# A nanobody against a DUF2218 domain

The nanobody covers a surface made up of a helix near the target's N-terminus, a β-strand bearing a tryptophan, and neighbouring loop and helical residues. The target is a DUF2218 domain-containing protein from Alteromonadaceae.

Target sequence: MSIIEQVASQKQADFIADLQVSGFNPSKMINRLCKHFSHKINAVWNENQGFIEFEMGFCQLDAQGELLVFQCGAKTESELTEITDCMDSHFIRFAKQADESVRPLLMWRVTHTKEGNQND

Starting nanobody: QVQLVESGGGLVQAGDSLTLSCAASGRTLRELNVGWFRQHPGKEREFVASILKFVGTTYYADSVKGRFTISRDDVKNMVYLQMNSLKPEDTAVYYCAAAENGQGLDSPEYYDYWGQGTQVTVSS

Predicted starting complex, target first:
């Protein structure tokens, strides 16, 4: 189990947001994002994975081939939105700095983790 | 500048417990990622455990998971390594180290500050 996986396994969330993006070097973007946030909050990363510890939740990053995969989590949907808004703005800014004129509309898929209540 | 000083090393028997301490001056350890490394004779330093800044999330090398526990006392500005069920293979010089950021925290090259080390010897 990697260090990032060990750290991530210790976090819990009631709301999860997922995003996958392509067209960028995943490892380079993980480094830029995690290094940026490490000035103010805790972030841990290596070449293929990253984990950012926000006060209200977290963001996990994973390089899967050409894809950069994000998974954010928080206790409430409003807190999750704060995290995904933050990740959106920083990703777009760093993407533009790589001389890409593309500004994709980032579409997060939000899910509520189940609490075991699937009764009639 | 950060200065780190380890203490608590010594000679123990297999199965014993031992607690190492890391005292810091110059900075608050809550603001740093703090790790323990160990060096066996003739070998490079290897990762043992780390506690992350602020929240204090912990992680361990597979060889010590379940036996060792890292913790931090923010009031005393101390980090501890509780070592239980010690084995002769745990014999090494143990180093406390601290890092400003979270890159590659299982590798010694990413740690900015180092203590002088404390010897732990486990006899059979």
């Amino acid at each position: 189990m990697s260090i990032i996986e060990q750290v991530a396994s210790q976090k819990q969330a009631d709301f999860i947001a997922d995003l996958q993006v392509s067209g960028f070097n995943p490892s380079k973007m993980i480094n830029r994002l995690c290094k940026h946030f490490s000035h103010k909050i805790n972030a841990v990363w290596n070449e293929n994975q990253g984990f950012i510890e926000f006060e209200m939740g977290f963001c996990q990053l994973d390089a899967q081939g050409e894809l950069l995969v994000f998974q954010c989590g928080a206790k409430t949907e409003s807190e999750l939105t704060e995290i995904t808004d933050c990740m959106d703005s920083h990703f777009i800014r760093f993407a533009k700095q790589a001389d890409e004129s593309v500004r994709p509309l980032l579409m997060w898929r939000v899910t509520h983790t189940k609490e075991g209540n699937q009764n009639d | 500048q950060v200065q780190l000083v380890e203490s608590g090393g010594g000679l123990v028997q297999a199965g014993d417990s031992l607690t190492l301490s890391c005292a810091a001056s110059g900075r608050t350890l809550r603001e740093l990622n703090v790790g323990w490394f160990r060096q066996h004779p003739g070998k490079e330093r290897e990762f043992v455990a780390s506690i992350l800044k602020f929240v204090g999330t912990t992680y361990y090398a597979d060889s010590v998971k379940g036996r060792f526990t890292i913790s931090r006392d923010d009031v005393k500005n101390m980090v501890y390594l509780q070592m239980n069920s010690l084995k002769p293979e745990d014999t090494a010089v143990y180093y406390c180290a601290a890092a400003e950021n979270g890159q590659g925290l299982d590798s010694p090259e990413y740690y900015d500050y180092w203590g002088q080390g404390t010897q732990v010897t486990v006899s059979s």

Numbering is sequential along each chain, with no antibody scheme applied. Every structure and outcome here comes from computational prediction, and none was measured in an assay.

At the start, the binder's CDR2 lies against target I3, Q6, V7 and Q10 on the helix, while CDR3 makes backbone hydrogen bonds to target A43 and W45 on the strand. Each round makes substitutions in the parent, meaning the best design so far.

## CDR3 at the target strand

How does the G102→K variant bind the target compared with the parent? It is predicted to bind far more weakly. In the parent, the backbone of G102 in CDR3 hydrogen-bonds to the backbones of target A43 and W45. With lysine, no reliable complex emerges, perhaps because such a close approach leaves little room for a long side chain.

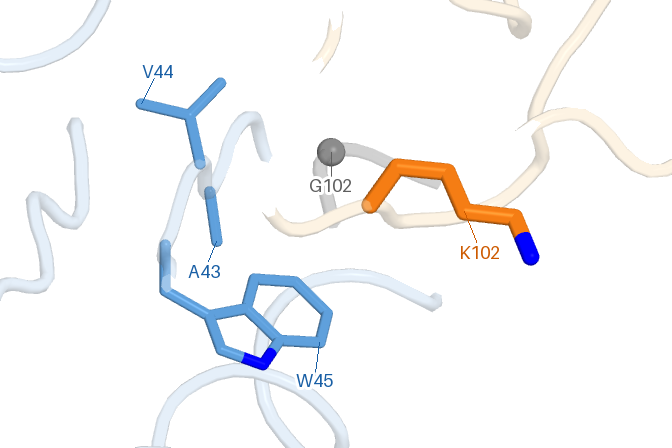
G102→K beside target A43, V44 and W45, with the old side chain gray, the new one orange and target residues blue. Throughout, dashed lines are the polar contacts of just the one model drawn; the text follows the consensus of the predictions, so the two can differ.

If G102→Y were made, would binding suffer? Yes, predicted binding suffers greatly. An aromatic ring could in principle stack against target W45, but this nanobody cannot be placed on the target with confidence. The ring's bulk may obstruct the backbone pairing that glycine allows.

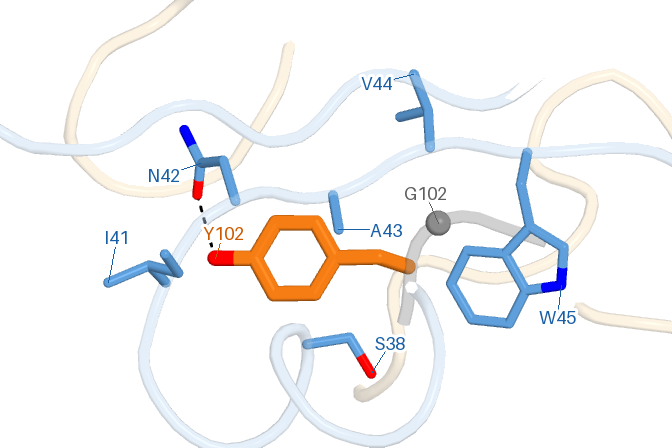
G102→Y with target S38, N42, A43 and W45.

Would the nanobody bind better or worse after G102→S? Much worse, according to the prediction. Even a small serine leaves the binding mode uncertain. This suggests that pairing with the target strand requires either no side chain at all or a backbone conformation that only glycine readily adopts.

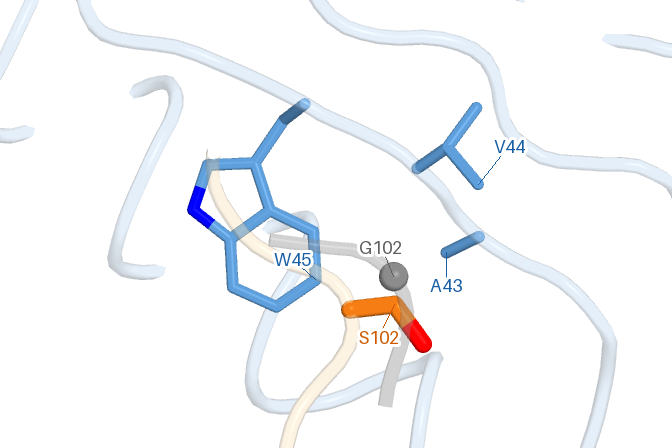
G102→S next to target A43, V44 and W45.

Would swapping the parent for G102→P/L105→R improve the design? No, it is a large computed setback. Parent L105, also in CDR3, lightly touches target I3 and V44, and the variant has no dependable pose. Proline removes a backbone hydrogen-bond donor, while arginine brings charge to a nonpolar patch. Either could be responsible.

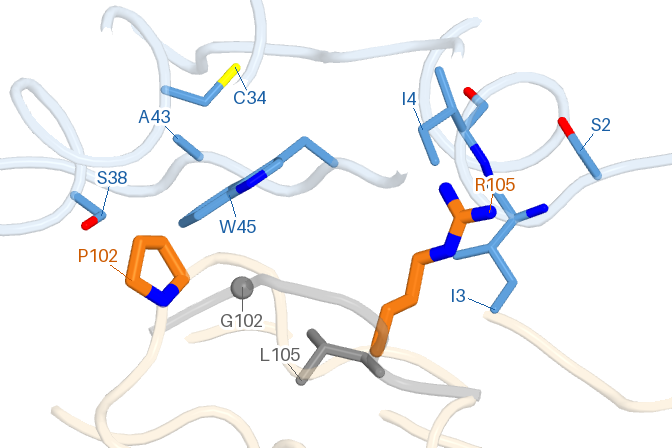
G102→P/L105→R laid onto the parent's pose, near target I3, I4, S38, A43 and W45.

## Around target N42 and W45

How does the N33→H variant compare with the parent? It is expected to bind about as well. N33 in CDR1 grazes target N42 in the loop before the strand, and histidine grazes both that residue and target V44. Binder D62 gains a hydrogen bond to the backbone of target M1, while binder K53 loses its bond to the backbone of target S38. These shifts may offset each other, and the parent stays.

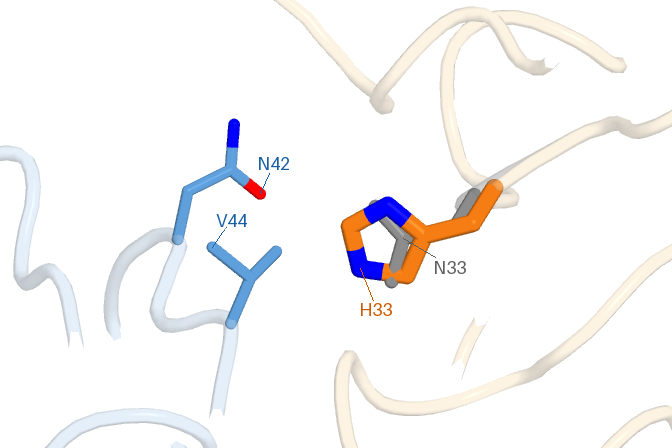
N33→H beside target N42 and V44.

Would binding suffer if N101→T were made? No, it should hold steady, by the prediction. N101 in CDR3 rests against target W45, whereas threonine only brushes target S38 and W45. The asparagine's packing seems to contribute little, and the substitution is not kept.

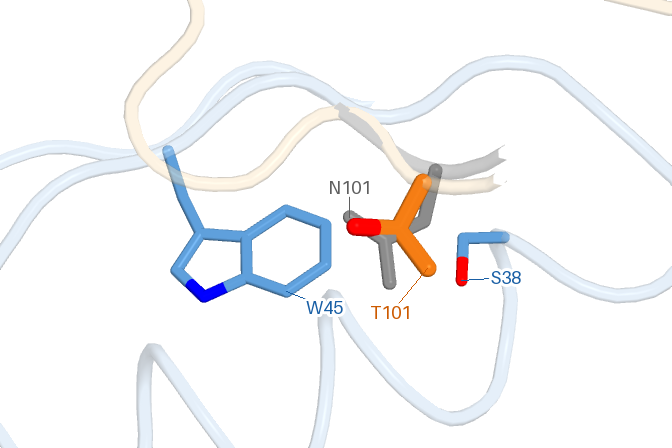
N101→T with target S38 and W45.

## CDR2 between helix and strand

Is binding better or worse after L52→T/T57→H? Worse, as modelled. In CDR2, L52 packs against target V7 and V44, while threonine only skims target N42 and V44. Histidine at 57 keeps the hydrogen bond to target E53, trades the bond to target K11 for one to Q10, and gives up packing on target V7.

Binder K53 also loses its packing on target N42, and binder T58 its backbone bond to target Q10. Reduced hydrophobic contact is a plausible cause, though the substitutions cannot be judged separately.

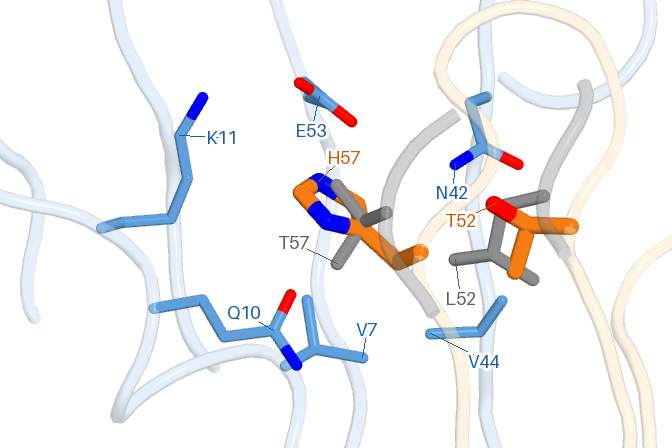
L52→T/T57→H among target V7, Q10, K11, N42, V44 and E53.

## Around target I3

Would replacing the parent with L105→W be an improvement? No, a major setback is predicted. Leucine's light contact with target I3 and V44 might suggest space to fill, yet tryptophan yields no trustworthy complex. Its rigid indole may be too large for the space between helix and strand.

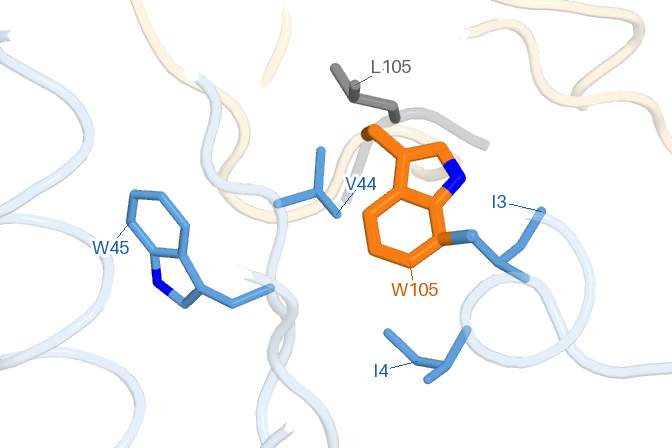
L105→W near target I3, I4, V44 and W45.

How does D106→I bind relative to the parent? Far more weakly, in the prediction. D106 in CDR3 makes only glancing contact with target I3, and the isoleucine variant has no well-defined placement. That small contact does not explain so large an effect; aspartate may help maintain the loop's shape.

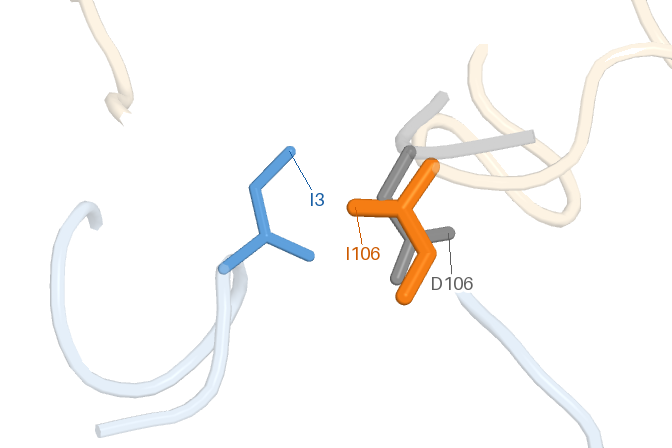
D106→I beside target I3.

If Y59→R/D106→N were made, would binding suffer? Yes, computed binding falls sharply. In the parent, Y59 in CDR2 lies against target I3 and Q6, with binder D106 just reaching the same isoleucine. The variant's pose is too uncertain to interpret. Adding a positive charge and removing a negative one could each matter.

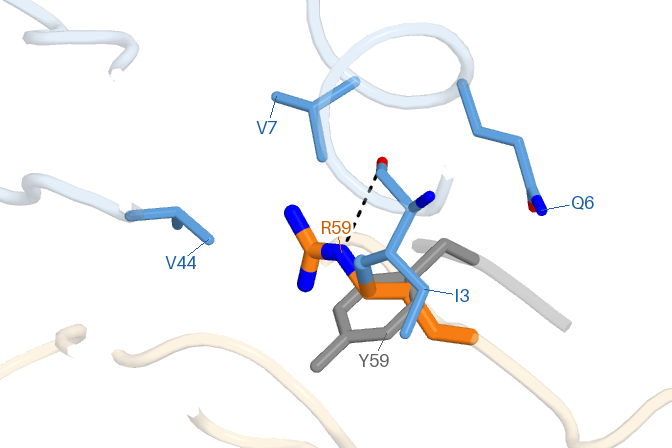
Y59→R with target I3, Q6, V7 and V44.

## The edges of the interface

Would the nanobody bind better or worse after L29→F/E31→D? Neither, its predicted binding is similar. These CDR1 positions make no consistent target contact before or after. Binder F54 gains packing on target N42 without evident benefit, so the parent is retained.

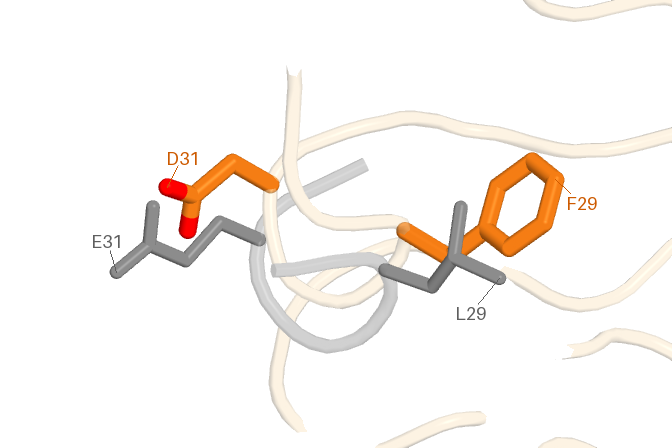
L29→F/E31→D, with no target residue close enough to be drawn.

Would exchanging the parent for T58→H/N101→T help? No, it is computed to be a lateral change. Position 58 in CDR2 bonds to target Q10 through its backbone, which histidine also does. Threonine at 101 again loosens contact with target W45, and binder K53 loses its bond to target S38. Neither substitution is carried forward.

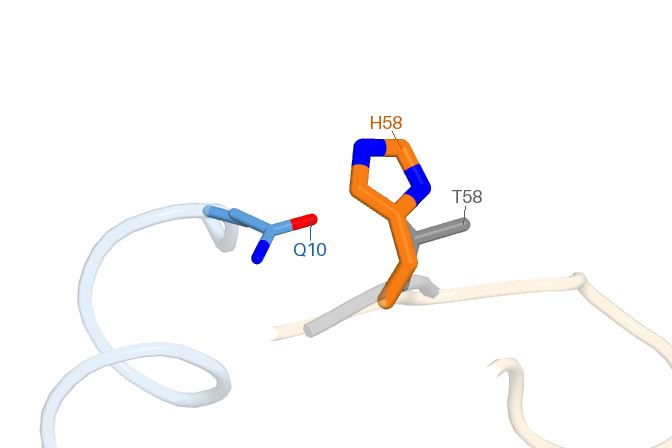
T58→H next to target Q10.

## CDR2 on the helix

How does the Y59→N variant bind compared with the parent? It is predicted to bind more tightly, and it becomes the new parent. Asparagine preserves the packing on target I3 and Q6, and the binder's framework residue F47 now packs on target I3 too. The smaller side chain may let the helix settle closer to the framework.

The gain comes despite losses: binder L52 and K53 no longer pack on target V7 and N42, respectively, and binder T57 loses its hydrogen bond to target K11.

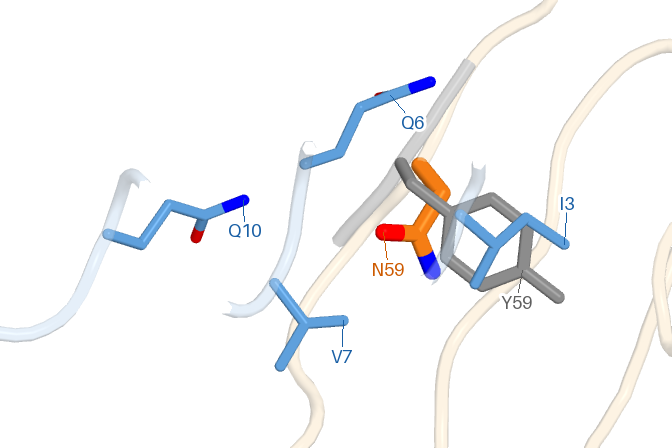
Y59→N with target I3, Q6, V7 and Q10.

## CDR1 at the start of the strand

Would binding suffer with N33→Y? No, modelled binding improves, and the tyrosine joins N59 in the parent. Where asparagine scarcely reached target N42, tyrosine packs against it and hydrogen-bonds to the backbone of target A43. Binder L52 also regains its packing on target V7. Histidine made little difference here in the earlier parent, so tyrosine's longer reach and hydroxyl may matter more than simply having a ring.

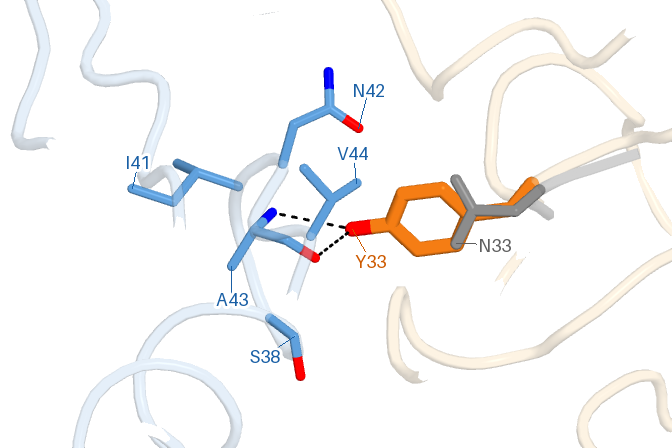
N33→Y among target S38, I41, N42, A43 and V44.

## CDR3 along the strand and the adjoining loop

Is binding better or worse after L105→F/D106→N? Much worse, by the computation. Phenylalanine replaces leucine's light contacts with packing on target I3, I4, V7 and V44, and its backbone bonds to that of target W45. D106 packs on target I3 in this parent, as does its replacement. Binder Y33 shifts its packing from target N42 to V44, and binder N59 gains target V7.

These richer contacts do not explain the loss. Crowding at 105 or removal of the charge at 106 could be the cause, but neither is isolated.

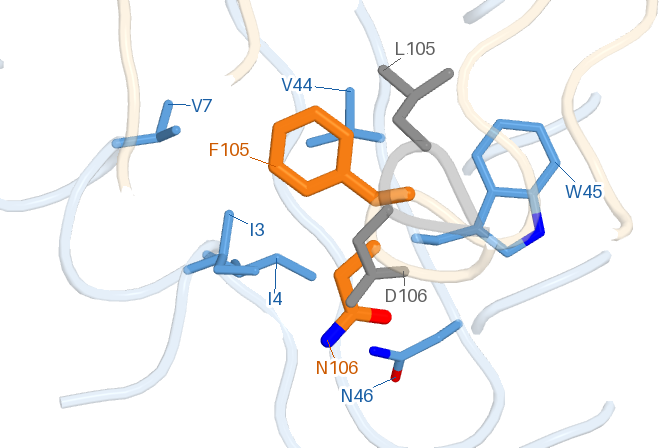
L105→F/D106→N with target I3, I4, V7, V44, W45 and N46.

Would swapping the parent for G102→M improve matters? No, it is a severe predicted setback. G102 in this parent still pairs with the backbone of target W45, and methionine leaves no credible bound arrangement. A flexible nonpolar side chain thus fares like the charged, aromatic and small polar ones, which points to a need for glycine itself.

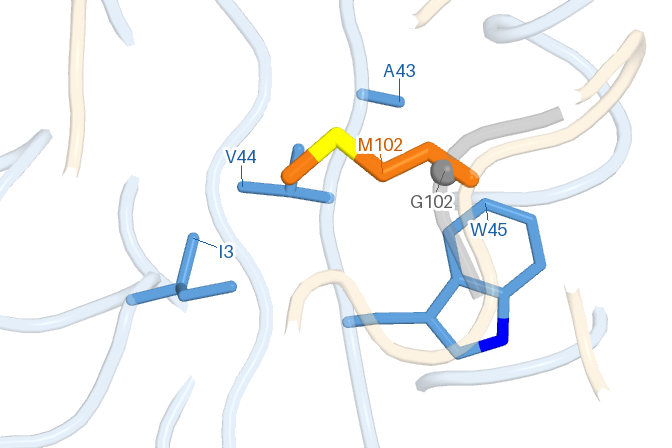
G102→M laid onto the parent's pose, near target I3, A43, V44 and W45.

How does G104→N/S107→R bind compared with the parent? It is expected to bind more tightly, and both CDR3 substitutions are kept. N104 retains glycine's bond to the backbone of target W45 and adds packing on target N46. S107 had no lasting contact, whereas arginine just reaches target E47, where opposite charges may attract. Binder Q103 gains a hydrogen bond to target N31, and binder D106 stops packing on target I3. The credit belongs to the pair, since neither is tried alone.

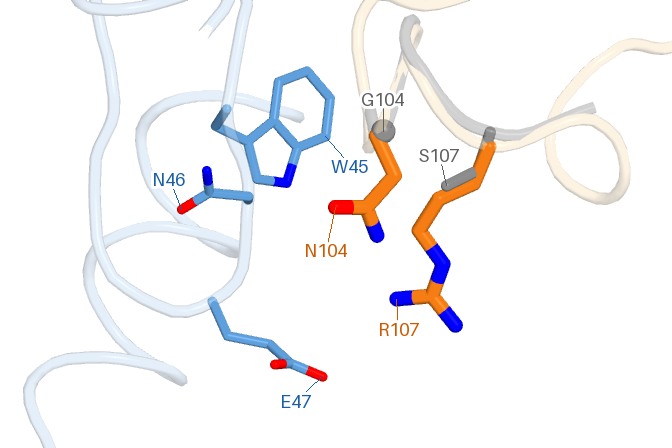
G104→N/S107→R beside target W45, N46 and E47.

## The whole interface

The best design is N33→Y/Y59→N/G104→N/S107→R. It is predicted to bind far better than the starting nanobody, with a confidently modelled interface.

Final sequence: QVQLVESGGGLVQAGDSLTLSCAASGRTLRELYVGWFRQHPGKEREFVASILKFVGTTNYADSVKGRFTISRDDVKNMVYLQMNSLKPEDTAVYYCAAAENGQNLDRPEYYDYWGQGTQVTVSS

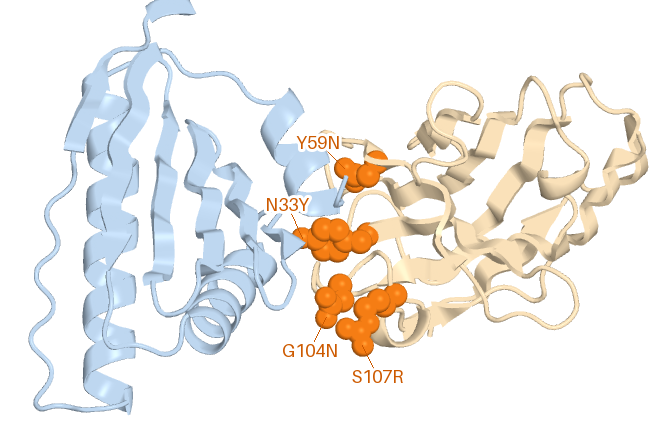
The final complex, with the target pale blue, the binder pale orange and side chains that differ from the start as orange spheres.

Along the target strand, the predictions favor a CDR3 whose backbone pairs with target W45 at positions 102 and 104, with binder N101 and Q103 packed against that tryptophan. Position 102 calls for glycine, while 104 accepts asparagine, favored together with arginine at 107. Tyrosine at binder position 33 supplies the reach to target N42 and A43.

On the helix, they favor compact asparagine at binder position 59, with framework F47 against target I3. Hydrophobic L52 and small, polar T57 are best kept together over target V7, and the backbones of binder T58 and Y60 bond to target Q10 and Q6.

The changes to avoid, by these predictions, are replacing binder G102, placing bulkier residues at 105, and giving up aspartate at 106. At the latter two positions, only tryptophan at 105 and isoleucine at 106 are shown to be unfavorable on their own.